# Side-chain chemistry at a nanobody–monooxygenase interface

The target was an antibiotic biosynthesis monooxygenase from Erythrobacteraceae.

Target sequence: MIVVIGSFRIPPSMVDVMRPVMEAMMNGSRAEEGCIEYTYALDAFDPGLVRVIEKWRDKQALEAHLRTVHIAEWRAQCSALAVSDRELTGYETKDDGFHF

Starting nanobody, the binder, numbered sequentially: EVQLVESGGGLVQAGESLRLSCAASGSISKFNIMGWYRQPPGKQREGVAAINIKGDTAYAESVKGRFAISKANAKNTVYLQMNSLRPEDTAVYYCKVLLVGKAYWGQGTQVTVSS

Computed backbone of the complex, before any changes:
Amino acid sequence: MIVVIGSFRIPPSMVDVMRPVMEAMMNGSRAEEGCIEYTYALDAFDPGLVRVIEKWRDKQALEAHLRTVHIAEWRAQCSALAVSDRELTGYETKDDGFHF
Amino acid sequence: EVQLVESGGGLVQAGESLRLSCAASGSISKFNIMGWYRQPPGKQREGVAAINIKGDTAYAESVKGRFAISKANAKNTVYLQMNSLRPEDTAVYYCKVLLVGKAYWGQGTQVTVSS
Repeated sequence: MIVVIGSFRIPPSMVDVMRPVMEAMMNGSRAEEGCIEYTYALDAFDPGLVRVIEKWRDKQALEAHLRTVHIAEWRAQCSALAVSDRELTGYETKDDGFHF
Repeated sequence: EVQLVESGGGLVQAGESLRLSCAASGSISKFNIMGWYRQPPGKQREGVAAINIKGDTAYAESVKGRFAISKANAKNTVYLQMNSLRPEDTAVYYCKVLLVGKAYWGQGTQVTVSS
């Protein structure tokens, strides 16, 4: 499994404009066969900071995601909305983890 | 408000070609990205192709090398050239355009590919 963790920034004044854009990206990604989880979450204490959590079945699923139409749409909107400080890190896990 | 009208759909044999057109009710040079989605029978709508303001393109893996998206700013029109059509390409095809934070959709045009 591939786990992606990271963040990006949007101008705090543009959060409401960006919300439907983020929703469309999440819905498109969640409909992909190899997508286990795709979540954008606003940080409760840092306005405009968005936390990113993704889980992919394998590297091939993540690579296919990077070639999708909805990611091209996302990238175009990010450019128009001055999204900045994008930092995403992928981890390959040995198992599905453990529950508490 | 943006209105989009698709045309060029129809019934064709496998291996044939179709060209879809999407006419916009305003200048297409303002849209961040334009594209085509399709909804196969009994399936969810899926992205097919997109073209951004710079002319960069993206394609679904299933259509890469067979479909080509283009635009004509002077005609306010985006096109989808569909070559080497297969029965699995049978779907309602929708035009979509994006302004910042907002999507507009056409009504759809039916493409049916018989074996």

All structures and mutational effects here were obtained by computation, and none was measured in an experiment.

## The binder's contacts with target Glu73 and Gln77

The first mutant, Leu98His in the binder's CDR3, was computed to be about neutral, so the starting design remained the incumbent, the best design so far. Leu98 had rested against target Glu73 and Gln77. Histidine kept the contact with Glu73 and formed a hydrogen bond to Gln77, apparently an even exchange of nonpolar contact for polar.

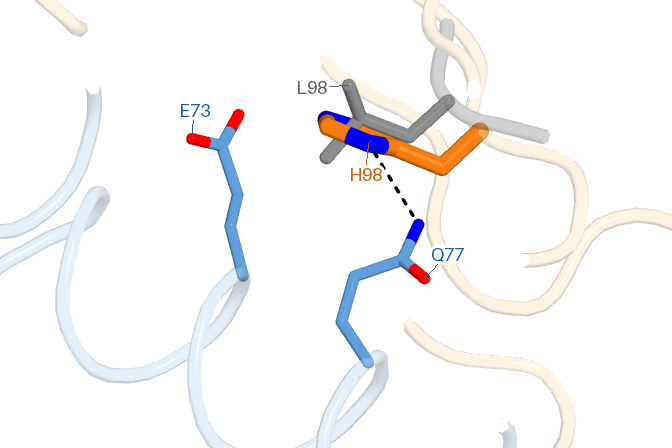
Leu98His beside target Glu73 and Gln77, with the old side chain gray, the new one orange and target residues blue. Here and below, any dashes link polar atoms that lie close in one sampled model; only those that persist from model to model count as bonds in the text.

Ile33Leu, in CDR1, was strongly disfavored by the calculation. Ile33 had lain against Ala72, Glu73 and Ala76 on a target helix, whereas the mutant could not be placed reliably. Leucine is the same size but branches one carbon farther from the backbone, so shape probably mattered here beyond hydrophobicity.

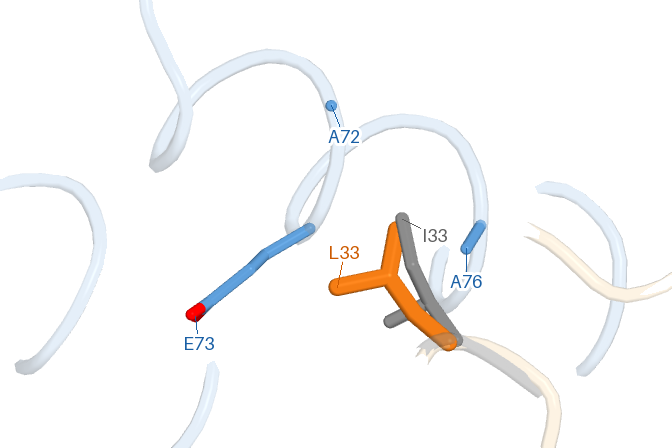
Ile33Leu with target Ala72, Glu73 and Ala76.

Asn32Leu in CDR1, combined with Gly55Asp in CDR2, was computed to be favorable, and this mutant became the incumbent. Asn32 had hydrogen-bonded to target Gln77. Leucine instead covered target Ala76, Gln77 and Ala80, while binder Ile33 lost touch with target Ala72. Neither residue at binder position 55 made a lasting contact. Leucine on an alanine-rich surface was thus the likelier source of the gain, although the pair could not be separated.

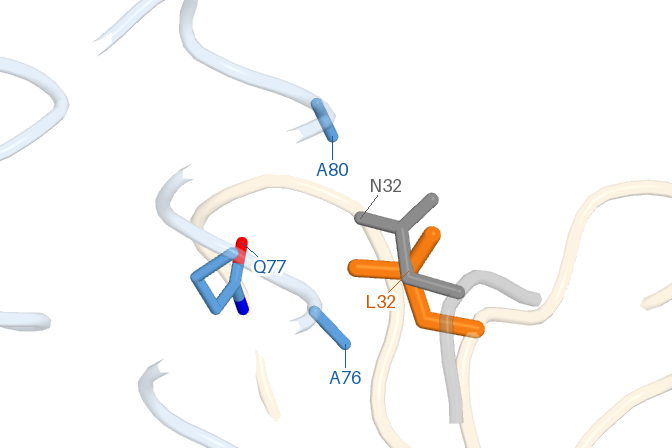
Asn32Leu with target Ala76, Gln77 and Ala80.

The calculation heavily disfavored Lys96His in CDR3. Lys96 had lain alongside target Glu73 and formed a salt bridge with it, and with histidine no dependable complex emerged. Histidine is shorter and mostly uncharged at neutral pH, so it probably lacked both the reach and the charge for that pairing.

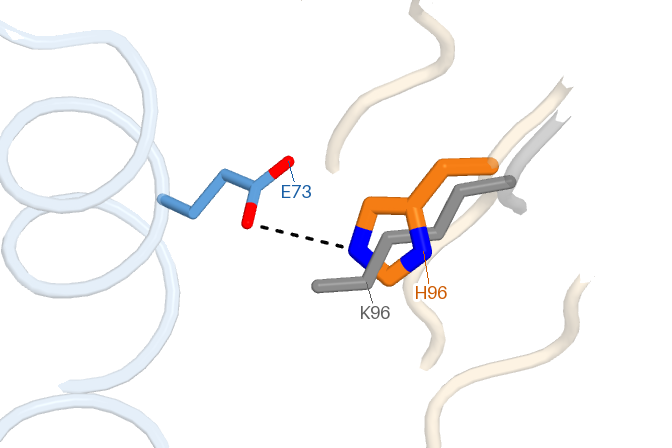
Lys96His with target Glu73.

## CDR2 and the two ends of the target's contact surface

Tyr59Leu, in CDR2, made essentially no computed difference and was not retained. Tyr59 had only grazed target Arg67 and Val69, and leucine grazed Arg67 alone. So marginal a contact presumably left little to lose.

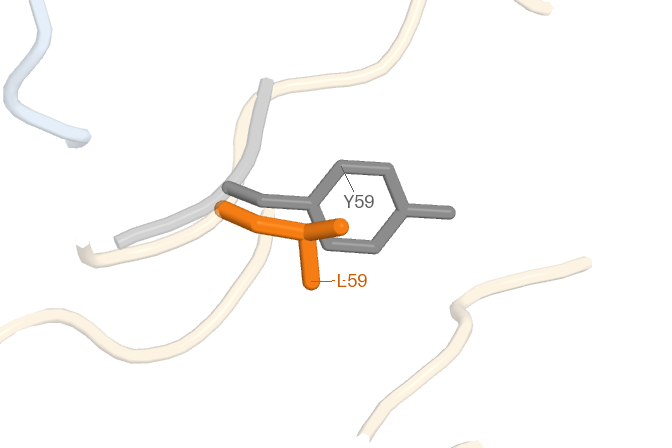
Tyr59Leu, with no target residue near enough to be drawn.

Val100Met, in CDR3, was computed to be highly unfavorable. Val100 had sat against target Ala80 and Leu81, but the methionine mutant had no trustworthy placement. Both side chains are nonpolar, suggesting that a compact, branched group suited this spot better than a long, flexible one.

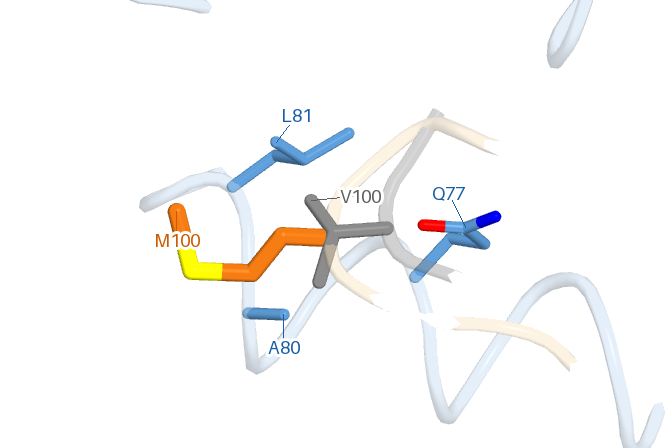
Val100Met with target Gln77, Ala80 and Leu81.

Ala58Thr, in CDR2, was favored by the calculation and joined Leu32 and Asp55 in the incumbent. Ala58 had only just reached target Val69 and Ala72, whereas threonine settled against both. Its extra bulk probably filled a gap beside these nonpolar residues. No hydrogen bond to the target appeared, so the benefit looked like one of fit.

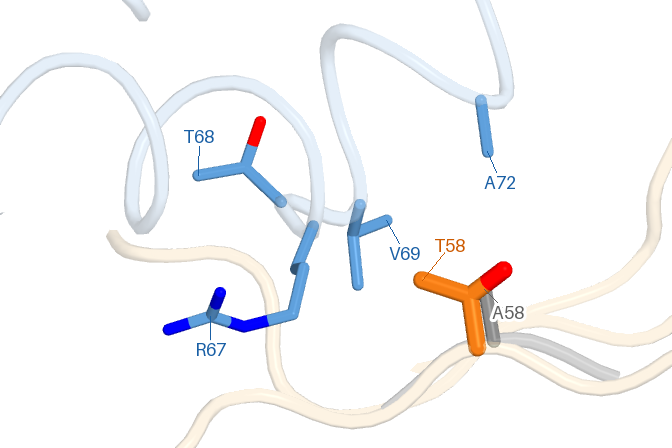
Ala58Thr with target Arg67, Thr68, Val69 and Ala72.

Leu32Gln was computed to be very unfavorable. Of the target residues that leucine had covered, Ala76, Gln77 and Ala80, glutamine kept only Ala80. Binder Leu98 also lost its contact with target Gln77. Alanine side chains offer an amide no hydrogen-bonding partner, so this single mutation supported the inference that position 32 was best filled by a nonpolar group.

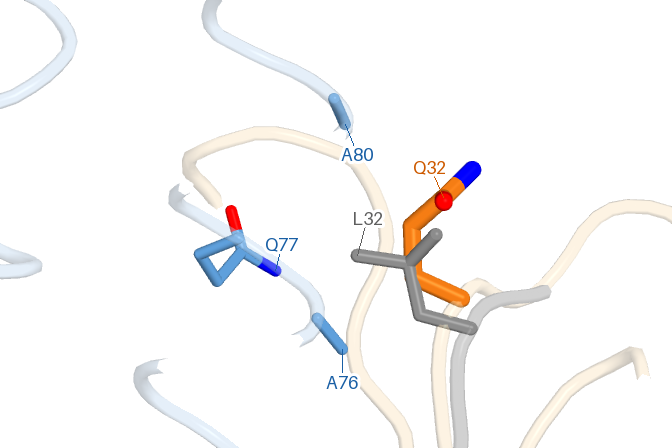
Leu32Gln with target Ala76, Gln77 and Ala80.

Thr58Gly was sharply disfavored. Glycine removed the side chain that had met target Val69 and Ala72, and the calculation no longer settled on a binding arrangement. The order at this position, threonine over alanine over glycine, fitted a need to fill space, although glycine may also have loosened the backbone.

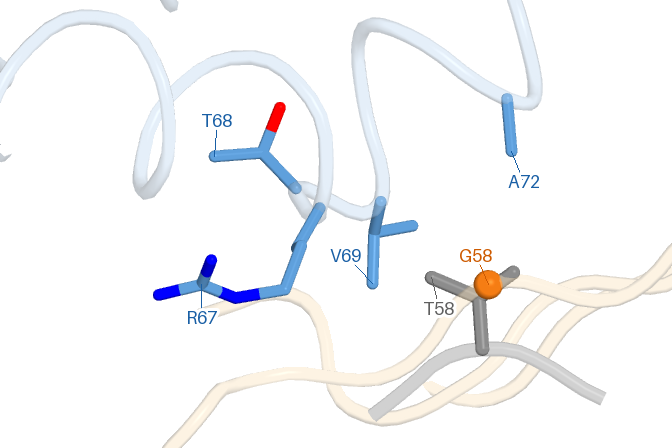
Thr58Gly with target Arg67, Thr68, Val69 and Ala72.

## CDR3 against the target helix

The computed effect of Val100Asn was strongly unfavorable. Valine's nonpolar contact with target Ala80 and Leu81 gave way to a complex too uncertain to interpret. Asparagine is close to valine in size, so the likely problem was a polar amide facing hydrocarbon. With the methionine result, this suggested that both shape and polarity counted.

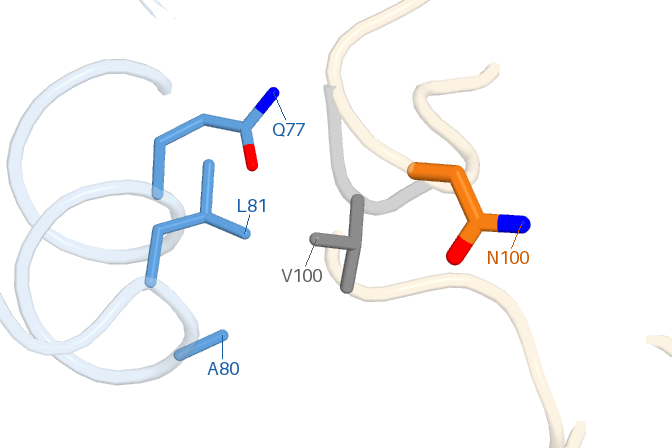
Val100Asn with target Gln77, Ala80 and Leu81.

Leu98His, now made in the binder carrying Leu32, Asp55 and Thr58, was computed to be favorable and was carried into the incumbent. Leucine had again lain against target Glu73 and Gln77. Histidine stayed against Glu73 and this time hydrogen-bonded to both residues, as a ring able to donate and accept can do. The added bond to Glu73 plausibly explained why a previously neutral mutation now helped. A mutation's value can depend on the rest of the binder.

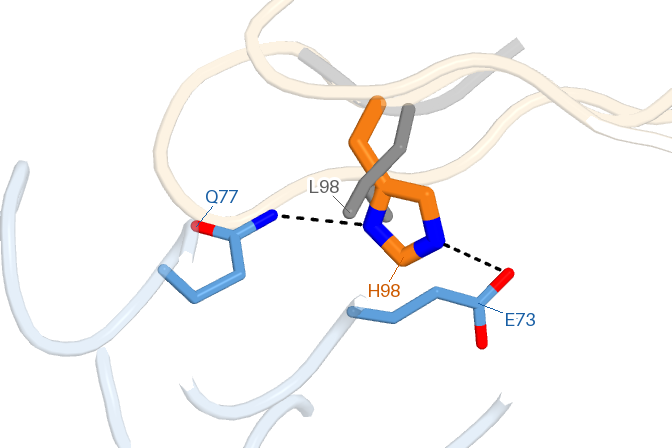
Leu98His with target Glu73 and Gln77.

Val100Met, repeated with His98 present, was disfavored by the calculation, though less severely than before. In this incumbent Val100 touched only target Leu81, while methionine reached both Ala80 and Leu81. The wider contact did not explain the loss, which may have reflected the cost of fixing a flexible side chain in place.

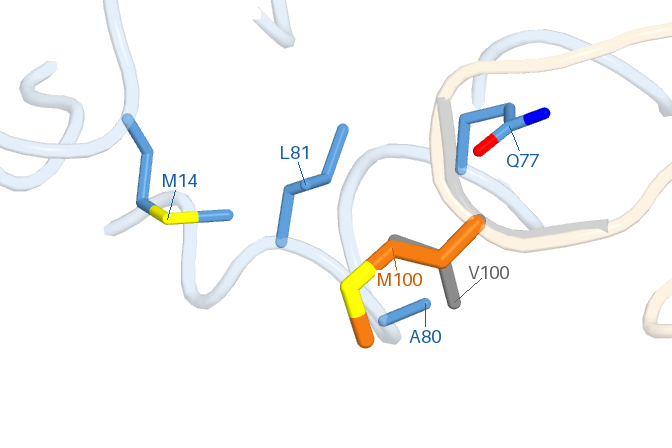
Val100Met with target Met14, Gln77, Ala80 and Leu81.

## The CDR1 and CDR2 side of the interface, and the CDR3 tip

Ile33Val together with Gly101Leu, in CDR3, was computed to be highly unfavorable. Ile33 had been touching target Ala72, Glu73 and Ala76, and valine retained only Glu73. Gly101 had made a backbone hydrogen bond to target Gln77, which leucine exchanged for contact with target Val17 and Leu81.

The changes spread beyond the mutated sites. Binder Ala50 gained contact with target Val69, but binder Thr58 lost it, and binder Leu32 and His98 lost their respective contact and hydrogen bond with target Gln77. The binder seemed to have shifted, and neither mutation could be blamed alone.

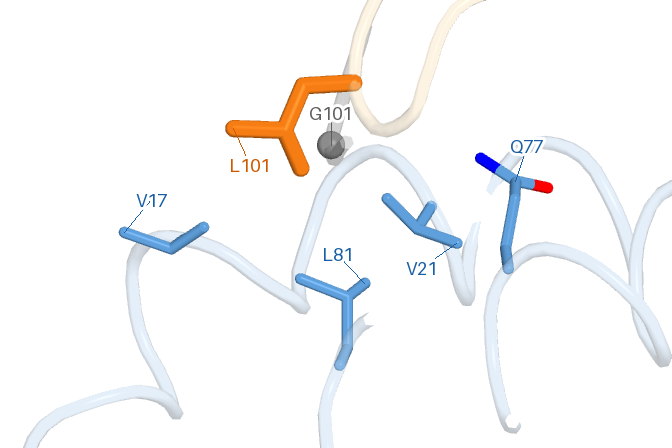
Gly101Leu with target Val17, Val21, Gln77 and Leu81.

The calculation strongly disfavored Leu32Gly. Where leucine had spanned target Ala76, Gln77 and Ala80, glycine merely brushed Ala76. Read with the glutamine mutant, this implied that avoiding polarity was not enough, and that the position needed nonpolar bulk to cover the helix.

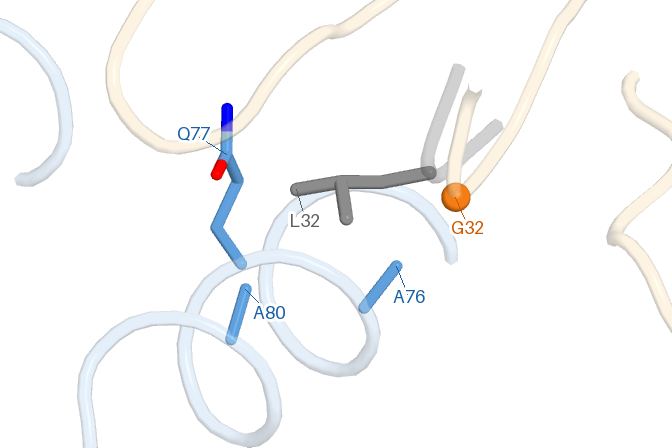
Leu32Gly with target Ala76, Gln77 and Ala80.

Ile33Arg was computed to be very unfavorable. Isoleucine's fit against target Ala72, Glu73 and Ala76 was replaced by no credible binding arrangement. A nearby glutamate might seem to invite arginine, but a site that had not accommodated even leucine probably had no room for a long, charged side chain.

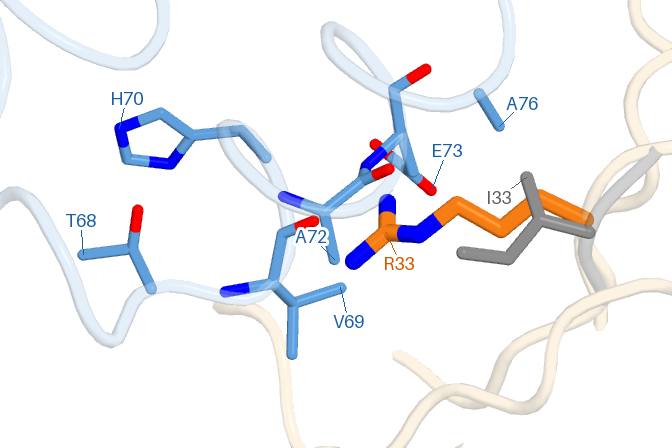
Ile33Arg, laid onto the earlier design's pose, with target Val69, Ala72, Glu73 and Ala76.

Ala50Lys, in CDR2, was heavily disfavored by the calculation. Ala50 had been in faint contact with target Val69, and the lysine mutant could not be positioned with any certainty. Lysine may have crowded the interface or buried its charge beside the valine. A residue that makes little contact is not necessarily free to grow.

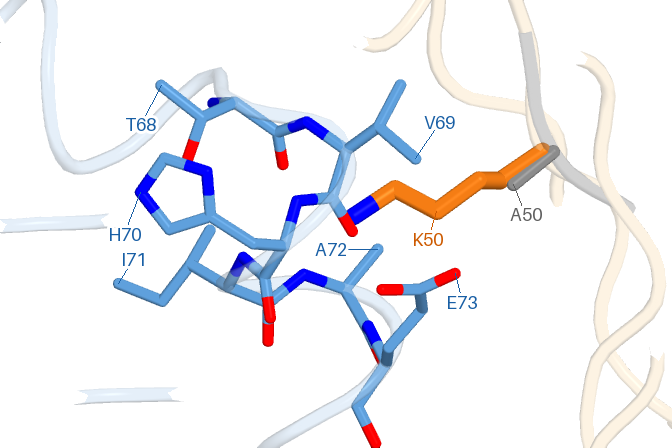
Ala50Lys, laid onto the earlier design's pose, with target Val69, His70, Ala72 and Glu73.

For Gly101Phe, the computed effect was strongly unfavorable. Glycine had hydrogen-bonded to target Gln77 through its backbone, and the aromatic mutant yielded no reliable complex. Glycine permits close approaches and backbone angles that other residues resist, and a phenyl ring may have prevented either.

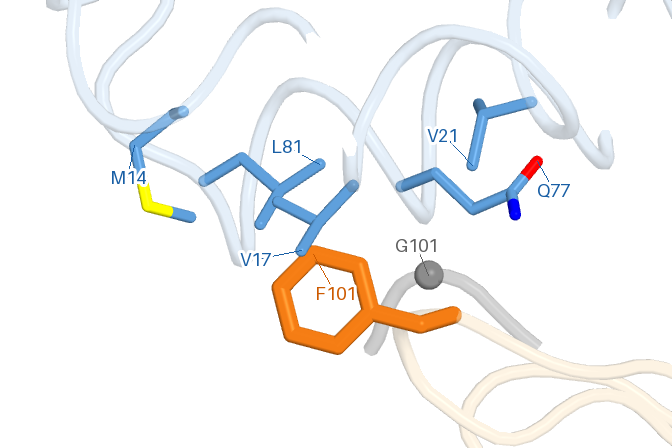
Gly101Phe with target Met14, Val17, Val21, Gln77 and Leu81.

Gly101Thr was disfavored by a wide margin. Threonine met target Val17, Val21 and Leu81 but gave up glycine's backbone bond to target Gln77. Binder Leu99 lost its own backbone bond to Gln77, while binder Val100 gained one. Even a modest side chain thus appeared to rearrange the loop, at a cost that the new contacts did not repay.

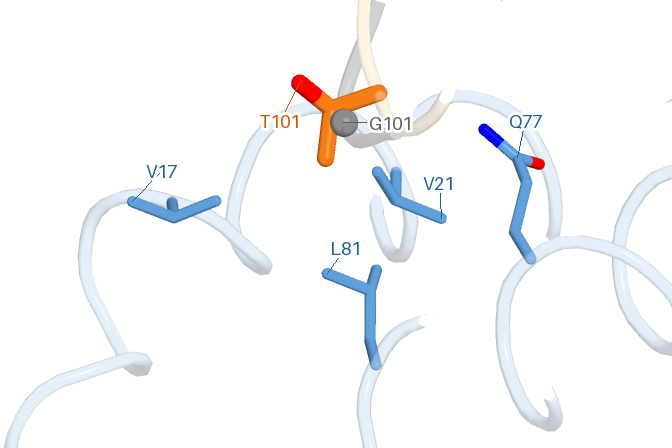
Gly101Thr with target Val17, Val21, Gln77 and Leu81.

Gly101Ile was computed to be highly unfavorable. Isoleucine touched target Val17 and Leu81 in place of glycine's bond to target Gln77, and the backbone bond from binder Leu99 again passed to Val100. Binder His98 also lost its hydrogen bonds to target Glu73 and Gln77. Since aromatic, polar and aliphatic replacements had all fared badly, the loop probably depended on having no side chain here.

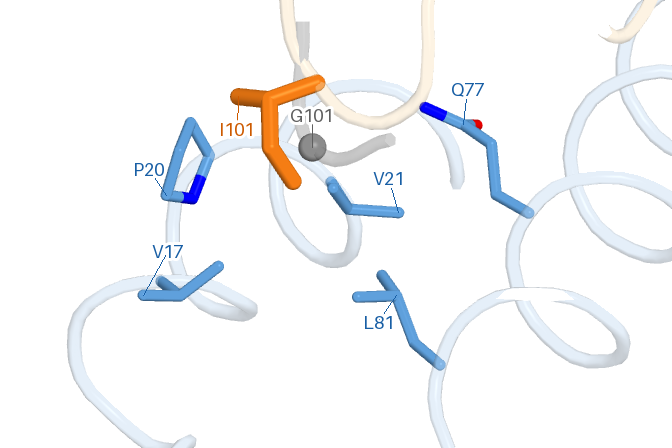
Gly101Ile with target Val17, Pro20, Val21, Gln77 and Leu81.

## The complete interface

The best design carried Asn32Leu, Gly55Asp, Ala58Thr and Leu98His. It was strongly favored over the starting nanobody by the calculation, and its interface was predicted with confidence.

Final sequence: EVQLVESGGGLVQAGESLRLSCAASGSISKFLIMGWYRQPPGKQREGVAAINIKDDTTYAESVKGRFAISKANAKNTVYLQMNSLRPEDTAVYYCKVHLVGKAYWGQGTQVTVSS

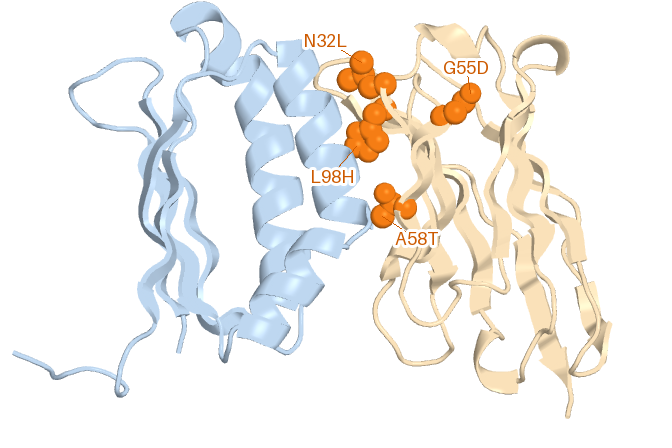
The whole final complex, with the target pale blue, the binder pale orange and the side chains that differ from the start shown as orange spheres.

The predictions favored a binder that met the target's helical surface from Val69 to Leu81 with polar partners at its center. Target Glu73 took a salt bridge from binder Lys96 and hydrogen bonds from His98 and framework Tyr37, which was never mutated. Target Gln77 took hydrogen bonds from binder His98 and the backbone of Leu99 and Gly101.

Around that center, the predictions favored closely fitted side chains. On the binder, these were nonpolar Leu32 over target Ala76 and Ala80, branched Ile33 against target Ala72 and Ala76, modestly sized Thr58 against target Val69 and Ala72, and compact Val100 against target Leu81. Binder position 59 tolerated leucine, and Asp55 had no demonstrated role.

The changes predicted to be worth avoiding in the binder were amides at 32 or 100, glycine at 32 or 58, a reshaped side chain at 33, methionine at 100, lysine at 50 and histidine in place of Lys96. Every side chain tried at 101 was also disfavored: new nonpolar contacts with the target did not make up for disturbing the hydrogen bonds to its Gln77.